# Antibody variants against Vibrio acylphosphatase

The target is acylphosphatase from Vibrio: MDRSHRIFLVTGHVQCVGFRYSTRIRAMDLDLTGYAKNLNNGDVEVLAVGNSANIEKLHTWLHKGPDTAIVERVAEQDAAGIKIDDTNSRYFQVL

The starting antibody Fv, numbered sequentially along each chain: VH: QITLKESGPTLVKPTQTLTLTCTFSGFSLTDFRTEGSWIRQPPGKALEWLASISFDDKKYYNPSLKSRLTVTKDTSKNQVVLTMTNMDPVDTATYYCARTKQGAFDYWGQGTLVTVSS VL: DIQMTQSPSSLSTSVGDRVTITCRASQDIDFLLAWYQQKPGKAPKLLIYDAAYLQSGVASRFSGSGSGTDFTFTISSLQPEDVATYFCQQTDEYPYTFGQGTKLEIK

All structures and outcomes here are computed predictions, and none has been checked by experiment.

1. Heavy-chain Y60->H, in CDR-H2, is inferior by the score to the starting design, which remains the template, the best design so far. The tyrosine rests against the target's R90, whereas the histidine variant cannot be placed reliably on the target. A smaller, more polar ring may give the arginine less support.

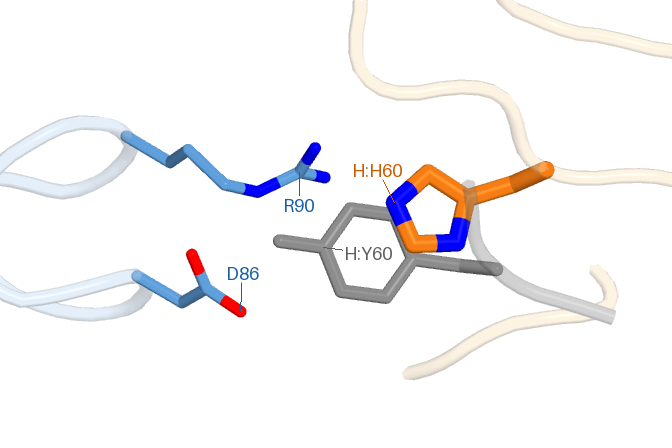
Heavy-chain Y60->H, with the old side chain in gray, the new one in orange and target residues D86 and R90 in blue. Throughout, dashed lines are the polar contacts of just the one model drawn; a bond that most other predictions lack is treated as absent in the text.

2. Heavy-chain E35->G, in CDR-H1, gives a variant that is inferior by the score. The glutamate forms a salt bridge with the target's R90. Glycine has no side chain to offer, and the missing charge may be why the docking becomes uncertain.

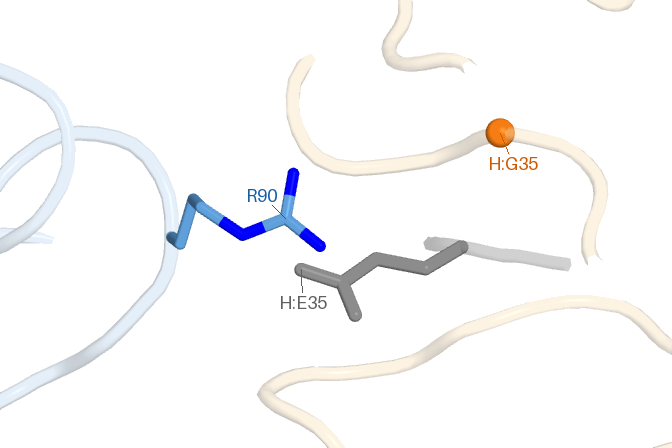
Heavy-chain E35->G beside the target's R90.

3. With light-chain D50->W, in CDR-L2, the design is far inferior by the score. The aspartate pairs with the target's positively charged R24. Tryptophan is neutral and much bulkier, and either property could explain why no dependable complex emerges.

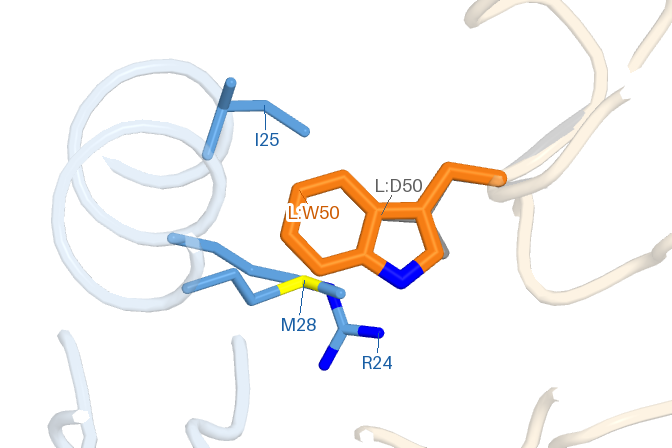
Light-chain D50->W, laid onto the template's pose, with target residues R24, I25 and M28.

4. Light-chain D50->E is far inferior by the score. Glutamate keeps the charge needed for the salt bridge to the target's R24, yet the variant has no clear binding geometry. The site seems sensitive to even one extra methylene group.

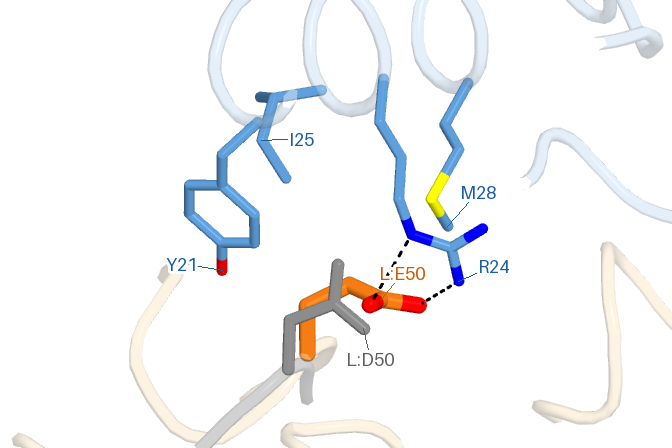
Light-chain D50->E among the target's Y21, R24, I25 and M28.

5. Heavy-chain Y60->L is inferior to the template by the score. The ring that lies against the target's R90 gives way to a branched aliphatic group, and the antibody's placement becomes doubtful. Together with the histidine variant, this suggests that the arginine prefers a broad aromatic neighbor.

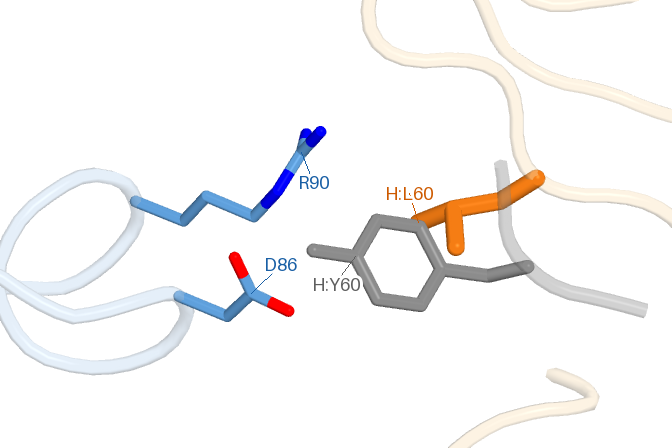
Heavy-chain Y60->L with the target's D86 and R90.

6. Light-chain Y53->H, in CDR-L2, is far superior by the score and becomes the template. Both rings sit against I25 on a target helix, but light-chain D50 now also presses against its salt-bridge partner, the target's R24. The smaller ring may let the loop settle closer, though this modest change in contacts does not fully explain so large a gain.

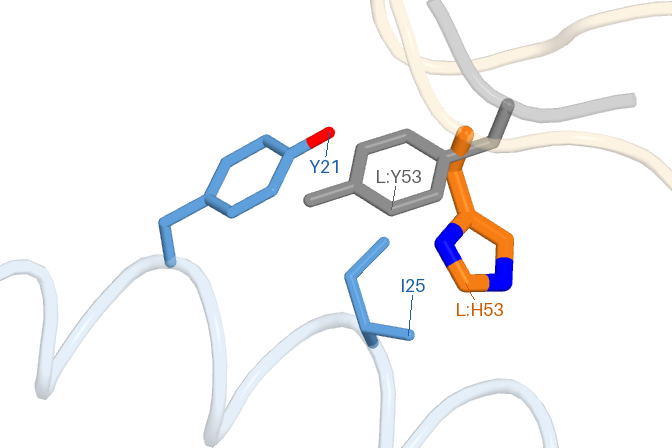
Light-chain Y53->H near the target's Y21 and I25.

7. Heavy-chain E35->Q is far inferior to the new template by the score. Glutamine has nearly the shape of glutamate but cannot form its salt bridge with the target's R90, and the modelled complex is unreliable. As with glycine, the lost negative charge is the likely cause.

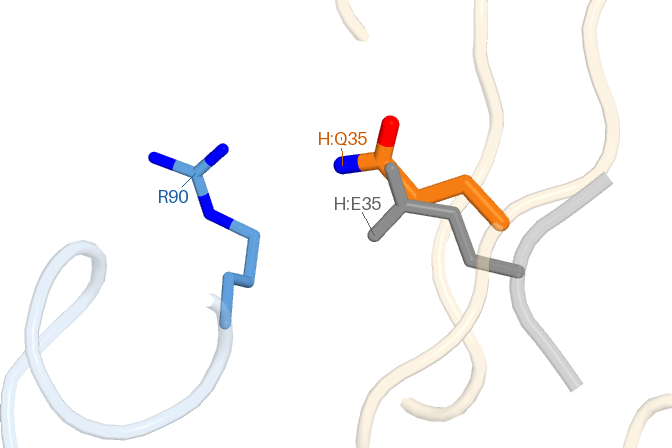
Heavy-chain E35->Q and the target's R90.

8. Heavy-chain K101->D, in CDR-H3, yields a variant far inferior by the score. In the template, the lysine lies along the target's M28 and hydrogen-bonds to its backbone. With aspartate, no convincing arrangement appears. A short acid cannot donate a hydrogen bond as lysine does, and the target's nearby D29 and D31 may repel it.

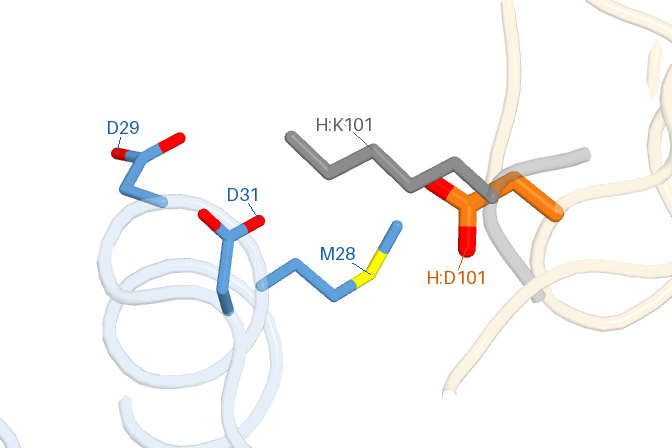
Heavy-chain K101->D with target residues M28, D29 and D31.

9. Heavy-chain K101->F is, by the score, far inferior. Phenylalanine could in principle cover the target's M28 as lysine does, but its contacts are too uncertain to read. Both replacements here point to a need for a long, flexible side chain with a positive tip.

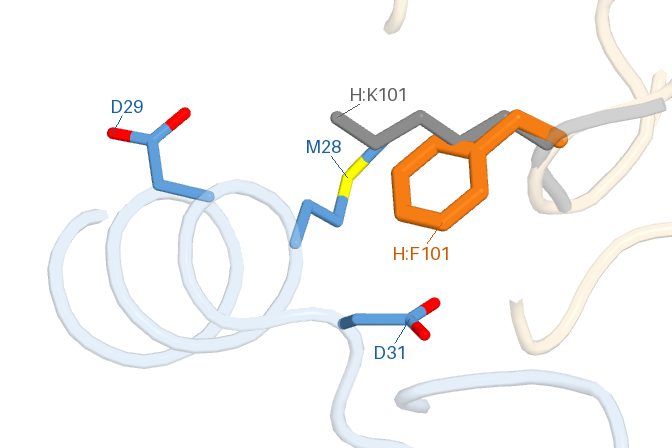
Heavy-chain K101->F beside the target's M28, D29 and D31.

10. Heavy-chain Q102->N, in CDR-H3, proves far inferior by the score. The glutamine nestles against the target's M28, Y91 and F92, and hydrogen-bonds to R24 and the backbone of L32 and F92. The asparagine variant finds no settled position, probably because its shorter side chain cannot bring the amide within reach of these partners.

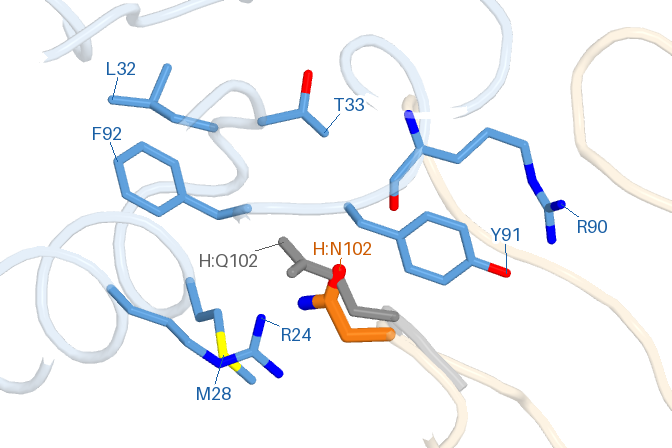
Heavy-chain Q102->N amid target residues including R24, M28, L32, Y91 and F92.

11. Heavy-chain R33->P, in CDR-H1, is far superior by the score and joins light-chain H53 in the template. The arginine touches the target's D31 and forms a salt bridge with it. Proline gives up the bridge but fits against both D31 and T33, while heavy-chain F32 gains contact with the target's V49 and S89. Proline's rigidity may hold the loop in a shape that seats the phenylalanine better.

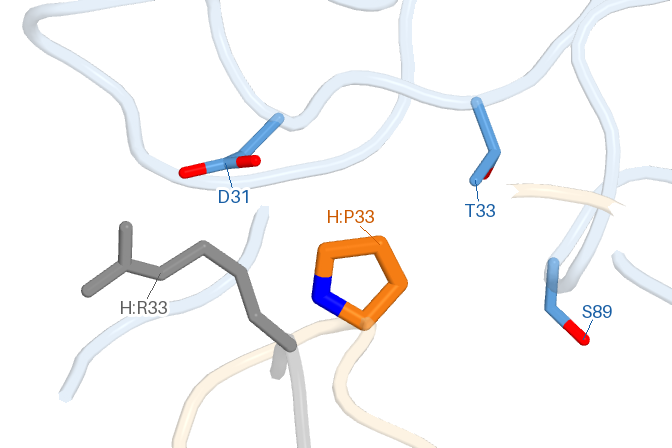
Heavy-chain R33->P with the target's D31, T33 and S89.

12. Heavy-chain Q102->R is far inferior by the score to this updated template. Glutamine's hydrogen bonds and close fit give way to an ill-defined interface. Arginine is probably too long for the site, and it would bring positive charge near the target's R24.

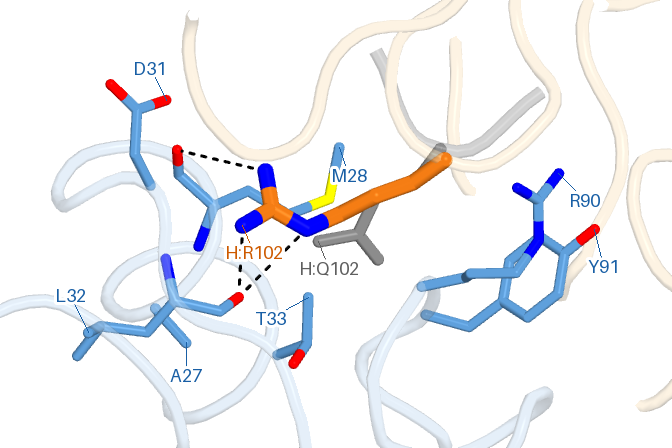
Heavy-chain Q102->R among target residues including M28, D31, L32 and Y91.

13. With heavy-chain Q102->V, the variant is far inferior by the score. Valine still contacts the target's M28 and Y91, but it no longer reaches F92 and makes none of glutamine's hydrogen bonds. Nonpolar contact alone seems insufficient, and the replacements at this position together argue for an amide at just the reach of glutamine.

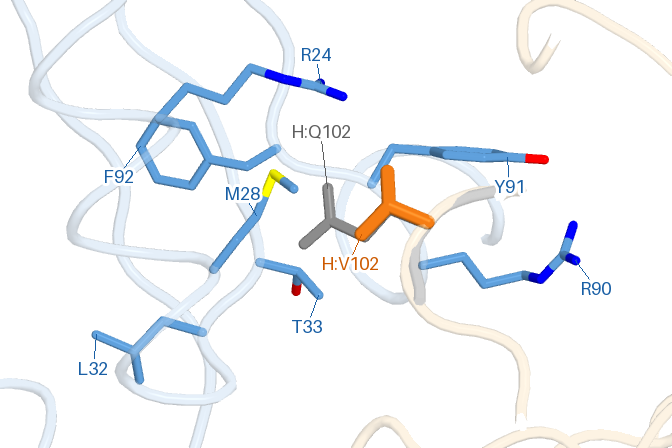
Heavy-chain Q102->V with target residues including R24, M28, L32, Y91 and F92.

14. Heavy-chain A104->L, in CDR-H3, is superior by the score and is carried forward. Alanine has no consistent contact with the target, and leucine only grazes its M28. Meanwhile, heavy-chain K101 stops leaning on that methionine, and heavy-chain Q102 loses its hydrogen bond to the target's R24 and its packing against F92. These contacts do not explain the improvement.

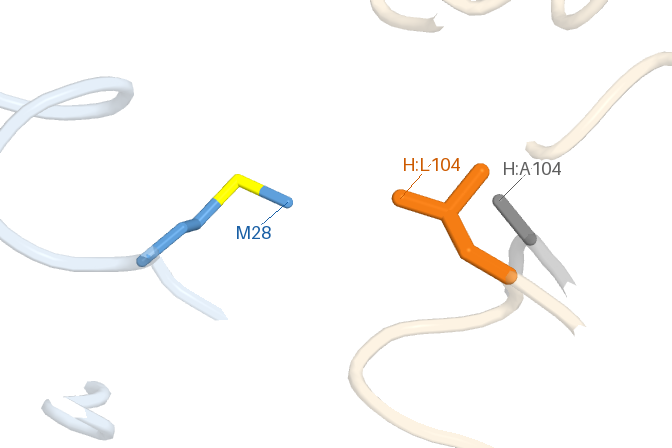
Heavy-chain A104->L near the target's M28.

15. Light-chain Y94->R, in CDR-L3, is about level by the score, so the template stands. The tyrosine rests against the target's R90 and hydrogen-bonds to it, whereas arginine bonds to the target's Y91. R90 swaps its salt bridge with heavy-chain E35 for one with heavy-chain D56, and comes up against the like-charged heavy-chain K58. The gains and losses may cancel.

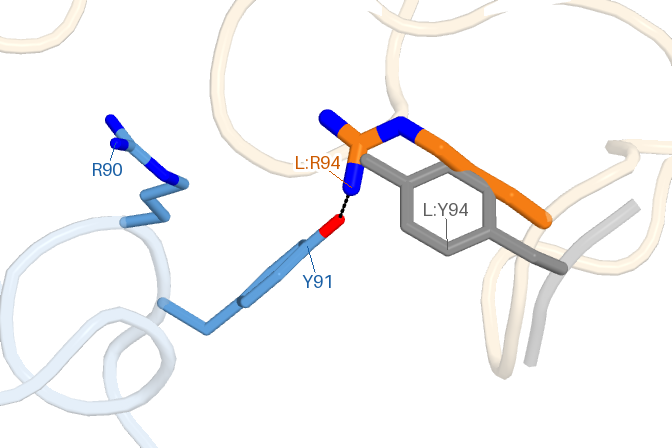
Light-chain Y94->R with the target's R90 and Y91.

16. Light-chain Y94->W roughly ties with the template by the score and is not kept. Tryptophan loses the tyrosine's hydrogen bond to the target's R90 and only brushes that residue. Since neither replacement here changes the outcome much, that bond appears dispensable.

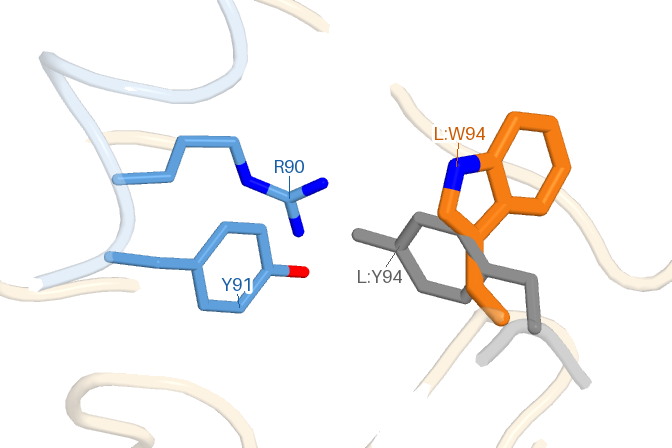
Light-chain Y94->W beside the target's R90 and Y91.

The best design overall carries light-chain Y53->H, heavy-chain R33->P and heavy-chain A104->L. It is far superior to the start by the score, and its interface is predicted with confidence.

Its sequence: VH: QITLKESGPTLVKPTQTLTLTCTFSGFSLTDFPTEGSWIRQPPGKALEWLASISFDDKKYYNPSLKSRLTVTKDTSKNQVVLTMTNMDPVDTATYYCARTKQGLFDYWGQGTLVTVSS VL: DIQMTQSPSSLSTSVGDRVTITCRASQDIDFLLAWYQQKPGKAPKLLIYDAAHLQSGVASRFSGSGSGTDFTFTISSLQPEDVATYFCQQTDEYPYTFGQGTKLEIK

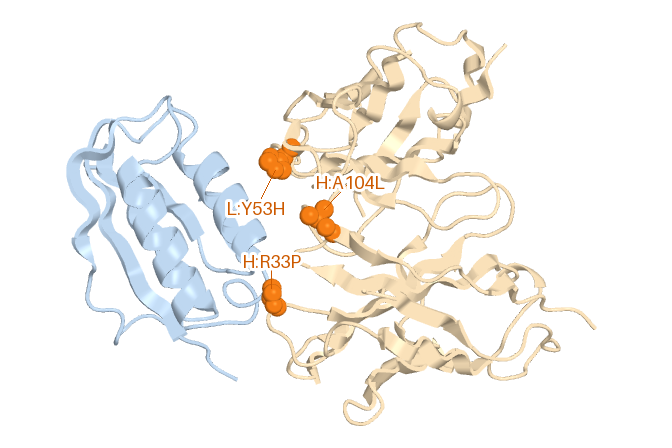
The whole final complex, with the target in pale blue, the antibody in pale orange and the side chains that differ from the start as orange spheres.

Against this target, the predictions favor acidic partners for its arginines: glutamate at heavy-chain 35 for R90, and specifically aspartate at light-chain 50 for R24. They favor glutamine at heavy-chain 102, which reaches the target's backbone at L32 and F92 while lying against M28 and Y91. Lysine is preferred at heavy-chain 101, where it pairs with the target's D31 in the final design, and tyrosine at heavy-chain 60, against the target's R90.

Around these positions, the predictions reward histidine at light-chain 53 against the target's I25, and proline at heavy-chain 33 against its D31 and T33, with heavy-chain F32 seated alongside. Leucine at heavy-chain 104 helps for reasons that are unclear, and light-chain 94 tolerates other large side chains. The changes to avoid are removing either acid, lengthening light-chain D50, putting an acid or an aromatic ring at heavy-chain 101, shrinking heavy-chain Y60, and altering the reach or polarity of heavy-chain Q102. At the key polar positions, even a conservative replacement can sharply reduce predicted interface quality.